Designing a nanobody against a putative pre-16S rRNA nuclease

The target is a putative pre-16S rRNA nuclease from a Gammaproteobacteria bacterium: MVVIAIDYGEKKIGLAVGNTETMTSSPISIVKKAKTGFNWDELKEKIMEWEPNRIIIGKPLNMDGTRSDFMEKVERFAKKLRSIIDVEIEFFDERLTSFEARQLDEDSEMIDDVAAKIILDSWLNNEHS

The starting nanobody, numbered sequentially along its chain, is: QVQLVESGGGLVQAGGSLRLSCAASGISLSDNSGAWYRQDPGKQRALVARIWRDGSLSYDDSVKGRFTISRDNAKNTVHLQMNSLKPEDTAVYYCNAPDITLPERYWGQGTQVTVSS

Modelled complex:
């Protein structure tokens, strides 16, 4: 199964692709927000070139499990994405990512498609295949 | 080792035709989509045409009716037939194939298309 992971941000969207048969993943690209908003045609093209069976979007919960302020923005993004792409979309709890990887992000500038790969690797390790 | 090798570019007068070819090795184009992108100086590569795994086709609006993408599974090649060429079609053209098994995206070296007025 081919899977796309999305790390949504207000200024940048990170994309990664994975394969559940090989249990491998790769970062693909970043889509940056222009003054007029995100280019949805570009985003759709970058996702759909892989012909994915599923899309996962990181769910930014607080560490205590409560809803983060950013979660509403992520949900609006997912709603818009469902309107333009006919692929199953699911949320994945970002608290399931490695604690060590999250701490490294605090101290360094992380490339957003690598962040999407981390989400996808965590999802693969949760036996979602 | 995966390689994509473009050929068929060159100099042509407006109204003329070119046929671009992309020969693949180390990857099966029948199992993956194939595409042609163009790159203008200082810009990102932009999709021109795509042939999907199921054989369906997509084109940028600026080339619809003039360009035709096709795939030859027996030769493991993707082609772009470029008709009614215009000076604005001048660019470097790249073949692209995503390999869903690794996964990994592969690009060719590019082939220059120059259309003189």

All structures and binding outcomes here are computed predictions, not laboratory measurements.

Should the binder mutations Arg50 to His and Thr101 to Leu go into an affinity-maturation round? No; together they are predicted to undermine binding severely. In the starting design, Arg50 in CDR2 forms a salt bridge with target Glu49, and Thr101 in CDR3 makes a backbone hydrogen bond to target Thr22. The variant cannot be placed reliably on the target. Losing the positive charge may matter, but the two effects cannot be separated.

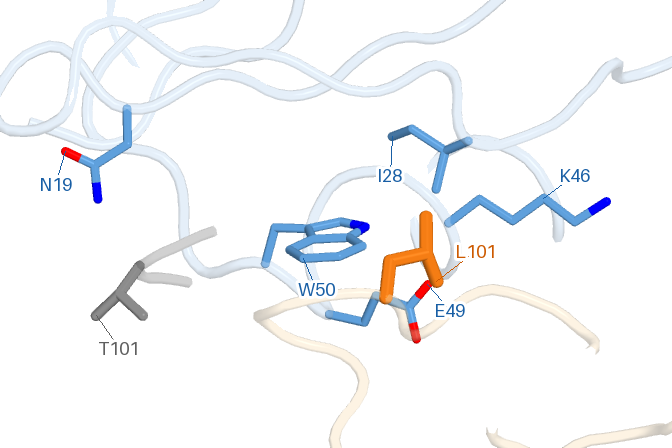
Thr101 to Leu, laid onto the earlier pose near target Asn19, Glu49 and Trp50, with the old side chain gray, the new one orange and target residues blue. These views use one predicted model apiece and draw its polar contacts as dashes; the discussion ignores those that don't recur across predictions.

Is Arg105 to His positive, negative or null for predicted affinity? Strongly negative, most likely. This CDR3 arginine pairs with target Glu49 and rests against target Trp50, both in a helix. Histidine is shorter and mostly uncharged, so it probably cannot replace the salt bridge, and no dependable binding arrangement emerges.

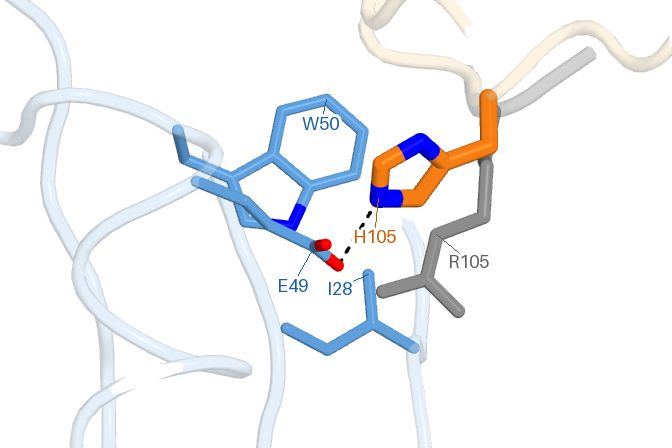
Arg105 to His, with target Ile28, Glu49 and Trp50.

Is the Pro103 to His variant a stronger or weaker binder than the current lead, still the starting design? Much weaker, by prediction. Pro103 in CDR3 nestles among target Val17, Gly18, Thr24, Ser25 and Trp50, with a backbone hydrogen bond to target Ser26. Histidine leaves the binder's position uncertain, perhaps because its ring is too large for this recess.

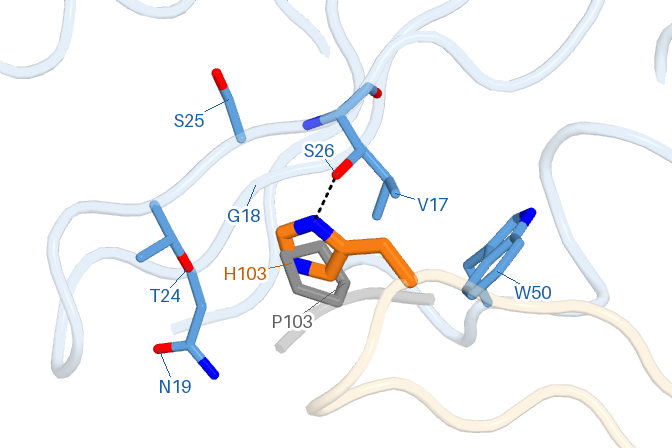
Pro103 to His, with target Val17, Gly18, Thr24, Ser25, Ser26 and Trp50.

Is Ser33 to Val bad news for binding? Yes, very bad news in the prediction. Ser33 in CDR1 hydrogen-bonds to the backbone of target Glu49. Valine has no hydroxyl and branches close to the main chain, so it may fit awkwardly here, but without a trustworthy model of the complex the cause stays open.

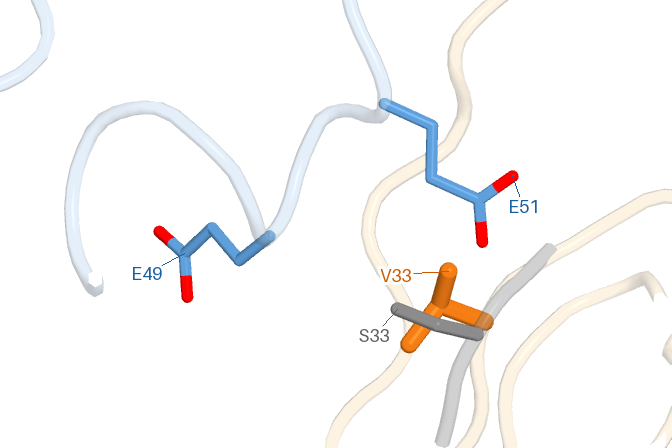
Ser33 to Val, with target Glu49 and Glu51.

Does Ile100 to Thr make the association less stable? No, predicted stability is about the same. Both residues at this CDR3 position touch target Val2 and make a backbone hydrogen bond to target Asn19, so a smaller branched side chain apparently serves. Binder Ser33 loses its bond to target Glu49 with little evident cost. The current lead keeps isoleucine.

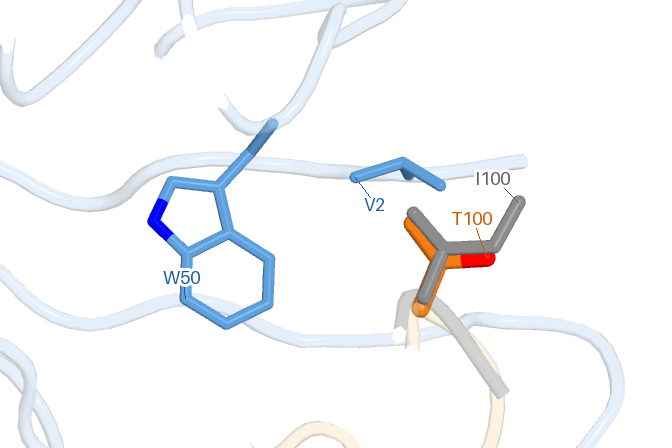
Ile100 to Thr, with target Val2 and Trp50.

Does a variant with Trp52 to Ser and Thr101 to Arg bind less well than the current lead? No, it is predicted to bind better, and both mutations are carried forward. Trp52 in CDR2 lies across target Met48, Glu49 and Glu51, whereas serine hydrogen-bonds to Glu51. Arg101 keeps the backbone bond to target Thr22 and adds one to Thr24. Elsewhere, binder Arg53 gains a hydrogen bond to the backbone of target Trp50, while binder Arg50 loses its salt bridge with Glu49. Polar and positive groups plausibly suit this acidic surface, but neither mutation can take the credit alone.

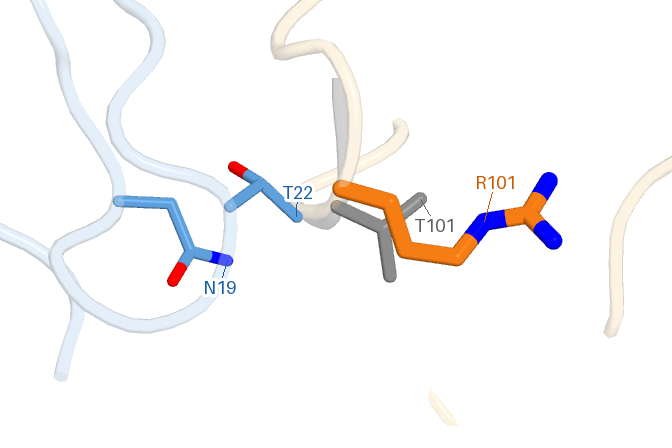
Thr101 to Arg, with target Asn19 and Thr22.

Do Ser33 to Asp and Arg50 to Glu belong in a maturation round? No; the pair is expected to damage binding badly. In the current lead, Ser33 bonds to the backbone of target Glu49, and Arg50 touches that residue while pairing with target Glu45. The variant has no credible placement. Both mutations bring negative charge toward glutamates, making repulsion a likely cause.

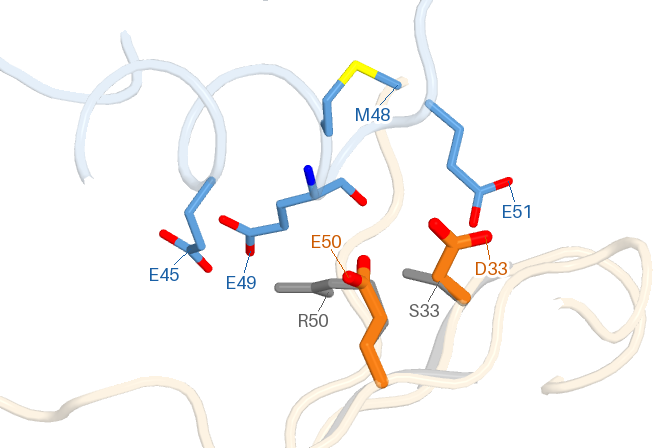
Arg50 to Glu and Ser33 to Asp, laid onto the earlier pose, with target Glu45, Met48, Glu49 and Glu51.

How does Ser33 to Pro rate for predicted affinity: positive, negative or null? Strongly positive, most likely, and it joins the current lead. The hydrogen bond to target Glu49 gives way to close contact with target Glu51. Binder Arg101 settles against target Thr22, while binder Arg53 loses its bond to the backbone of target Trp50. Since valine fares so poorly here, nonpolar character alone seems insufficient. Proline's ring restricts the backbone and may hold CDR1 in a suitable shape.

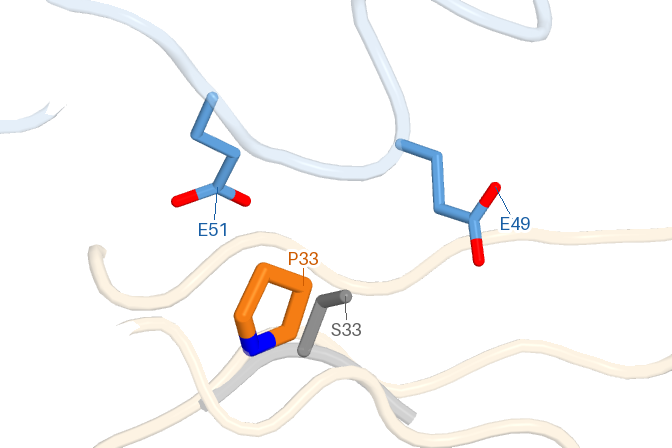
Ser33 to Pro, with target Glu49 and Glu51.

Does Arg50 to Phe give a stronger or weaker binder? A far weaker one, as modelled. Arginine lies along target Glu49, whereas the phenylalanine variant finds no convincing way to sit on the target. A rigid, uncharged ring seems a poor substitute for a flexible positive side chain among these glutamates.

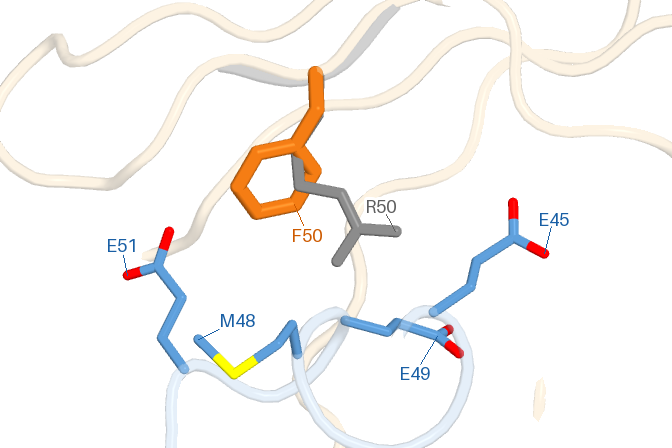
Arg50 to Phe, laid onto the earlier pose, with target Glu45, Met48, Glu49 and Glu51.

Would Asn96 to Pro be bad news for binding? Yes, predicted binding falls. In the current lead, Asn96 at the base of CDR3 hydrogen-bonds to target Glu49. Proline cannot donate that bond and makes no lasting contact with the target. Binder Arg101 also stops resting against target Thr22, which may reflect a shift along the loop.

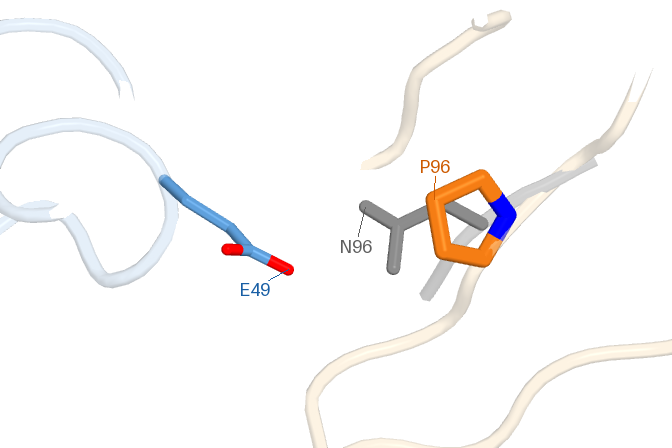
Asn96 to Pro, with target Glu49.

Does Ile100 to Tyr destabilize the association? Yes, the complex is predicted to be much less stable. Tyrosine retains the contacts with target Val2 and Asn19, and also presses against target Trp50 and hydrogen-bonds to its backbone. However, binder Leu47, Arg53 and Arg101 lose their packing against target Glu45, Glu51 and Thr22, respectively. The large ring may nudge the whole binder out of position, so local gains can mislead.

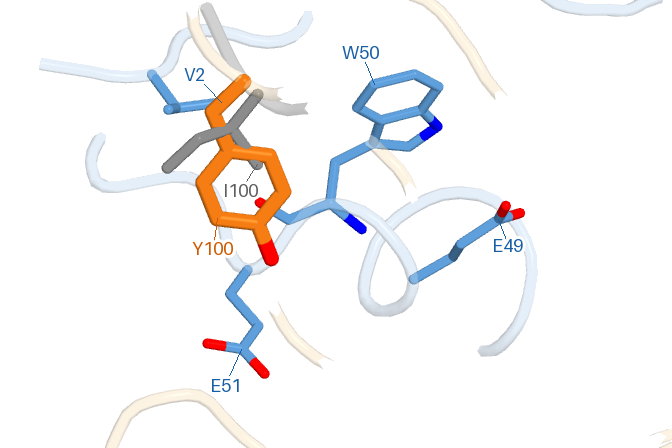
Ile100 to Tyr, with target Val2, Glu49, Trp50 and Glu51.

Does the Arg50 to Lys variant bind less well than the current lead? No, about as well in the prediction, and arginine stays. Lysine trades the contact with target Glu49 for a salt bridge and packing with target Glu51, plus a hydrogen bond to the backbone of target Met48. Set beside the variants containing histidine, glutamate or phenylalanine, this suggests that a long, positive side chain matters more than its exact partner.

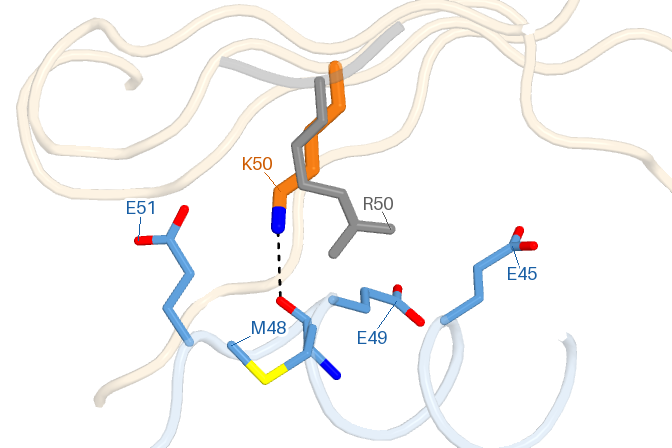
Arg50 to Lys, with target Glu45, Met48, Glu49 and Glu51.

Should Ser52 to Gly be included in affinity maturation? It is optional; predicted binding seems unaffected, and the current lead keeps serine. Glycine gives up the hydrogen bond to target Glu51 and only grazes that residue, while binder Asp54 comes close to the same negative side chain. Neither change appears costly, so the serine hydroxyl probably contributes little.

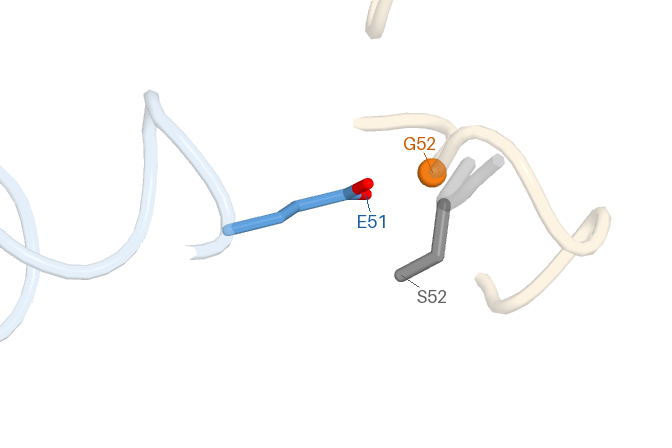
Ser52 to Gly, with target Glu51.

Would you rate Pro103 to Thr as positive, negative or null for predicted affinity? Null, most likely, so proline remains. Threonine keeps the packing with target Val17, Gly18 and Thr24 and the backbone bond to Ser26. It loses touch with Ser25 and Trp50 but adds hydrogen bonds to Thr24 and Ser26, while binder Leu102 loses its backbone bond to Thr24. These changes may cancel out. Given the histidine result, compactness seems to be what this recess requires.

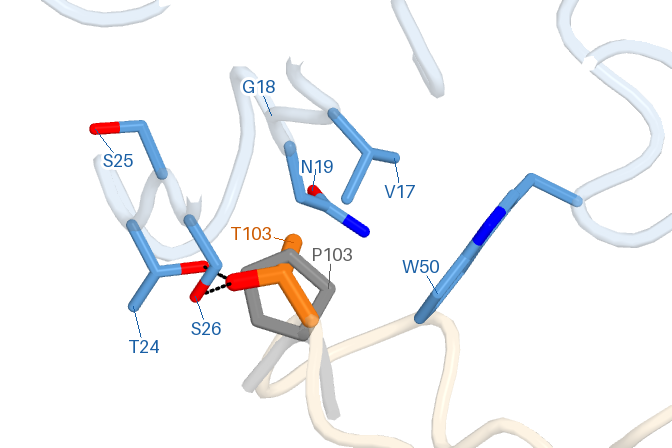
Pro103 to Thr, with target Val17, Gly18, Thr24, Ser25, Ser26 and Trp50.

Is a variant with Pro33 to Ser and Arg101 to Leu stronger or weaker than the current lead? Its computed binding is much weaker. Serine exchanges proline's contact with target Glu51 for the earlier bond to the backbone of Glu49. Leucine preserves arginine's backbone bonds to target Thr22 and Thr24 and its packing with Thr22. Undoing the large gain from proline could explain the drop, though losing arginine's charge may contribute too.

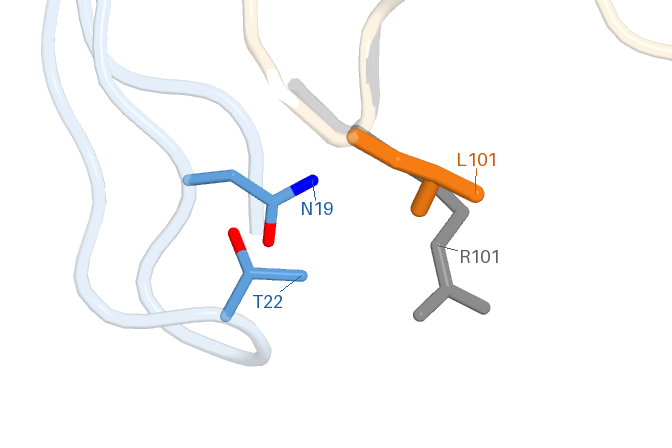
Arg101 to Leu, with target Asn19 and Thr22.

Is Pro98 to Leu bad news for the binder? No, it is good news for predicted binding, and leucine enters the current lead. Both residues at this CDR3 position lean on target Glu49 and Trp50. Binder Tyr37, in the framework, gains a hydrogen bond to Glu49, while binder Pro103 loses contact with target Thr24. Leucine may cover the tryptophan better or let the loop relax, but the similar contacts leave this unsettled.

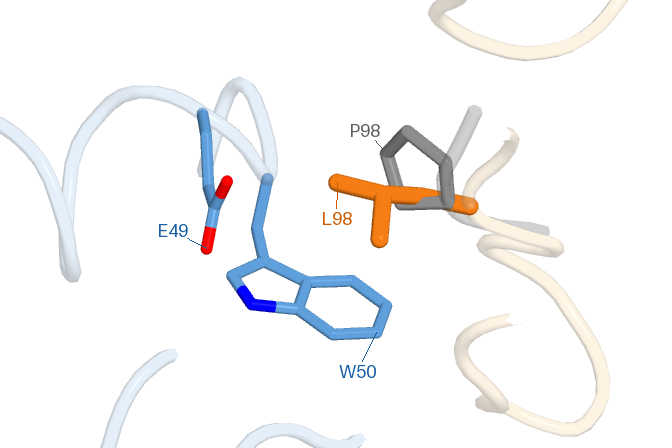
Pro98 to Leu, with target Glu49 and Trp50.

Does Arg105 to Leu loosen the association? Yes, it is expected to become far less stable. Leucine lies against target Trp50 but cannot form arginine's salt bridge with target Glu49. As histidine also does badly here, that charge pairing looks important, and nonpolar contact does not appear to compensate.

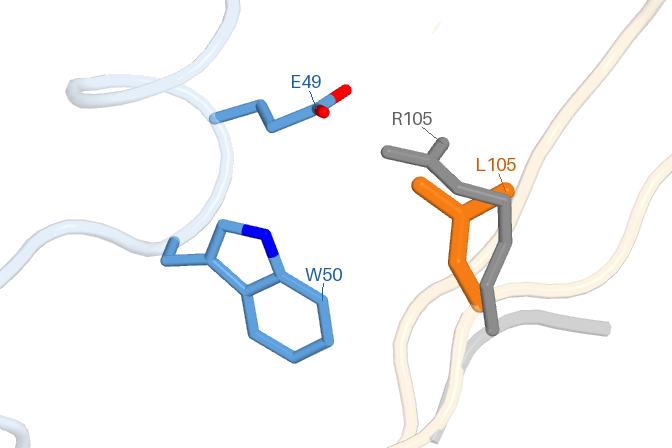
Arg105 to Leu, with target Glu49 and Trp50.

Does the Glu104 to Gln variant bind less well than the current lead? No, it is predicted to bind about as well, and glutamate stays. Either side chain at this CDR3 position merely brushes target Ser26 and Trp50. Removing a negative charge probably matters little when the residue is so lightly engaged.

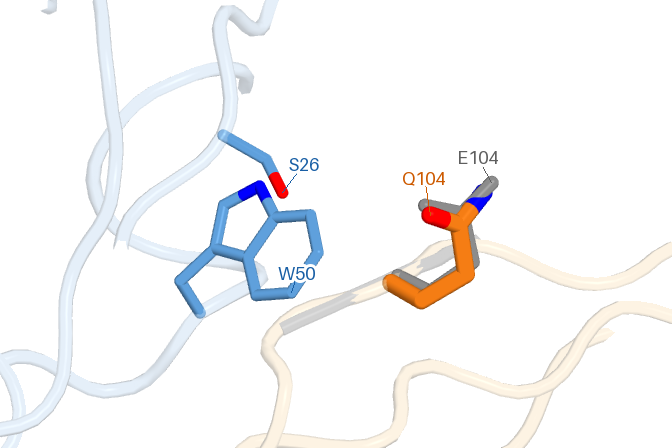
Glu104 to Gln, with target Ser26 and Trp50.

The best design overall carries Ser33 to Pro, Trp52 to Ser, Pro98 to Leu and Thr101 to Arg. It is predicted to bind far better than the start, with a confidently modelled interface, and its sequence is: QVQLVESGGGLVQAGGSLRLSCAASGISLSDNPGAWYRQDPGKQRALVARISRDGSLSYDDSVKGRFTISRDNAKNTVHLQMNSLKPEDTAVYYCNALDIRLPERYWGQGTQVTVSS

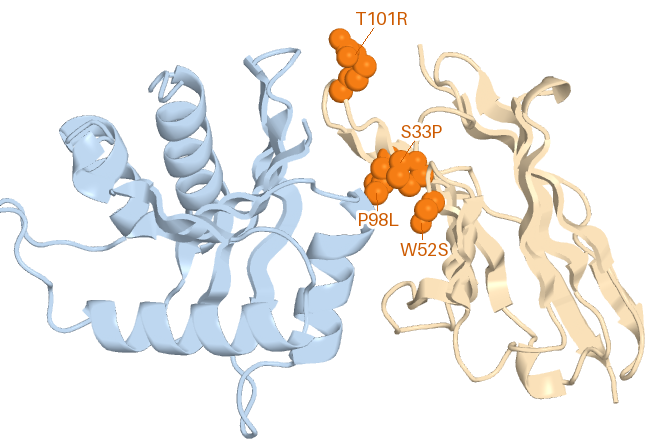
The final complex, with the target pale blue, the binder pale orange and side chains that differ from the start as orange spheres.

For this target, the predictions favor positive charge facing its glutamates. In the final model, binder Arg105 pairs with target Glu49, Arg50 with Glu45, Arg53 with Glu51 and Arg101 with Glu21. The evidence is clearest at binder positions 105 and 50, and lysine also serves at 50. Position 53 is untested, and Arg101 is never assessed alone.

They also favor a close fit. Binder residues 100 to 103 hydrogen-bond through their backbone to target Asn19, Thr22, Thr24 and Ser26, with isoleucine or threonine suiting position 100 and proline or threonine suiting 103. Proline is preferred at binder position 33, beside target Glu51, and leucine at 98, against target Glu49 and Trp50. Position 52 can be small, and 104 accepts glutamate or glutamine.

The predictions argue against aromatic rings at binder positions 50, 100 and 103, losing the charge at 105, valine at 33, proline at 96, and introducing acidic side chains at 33 and 50 together.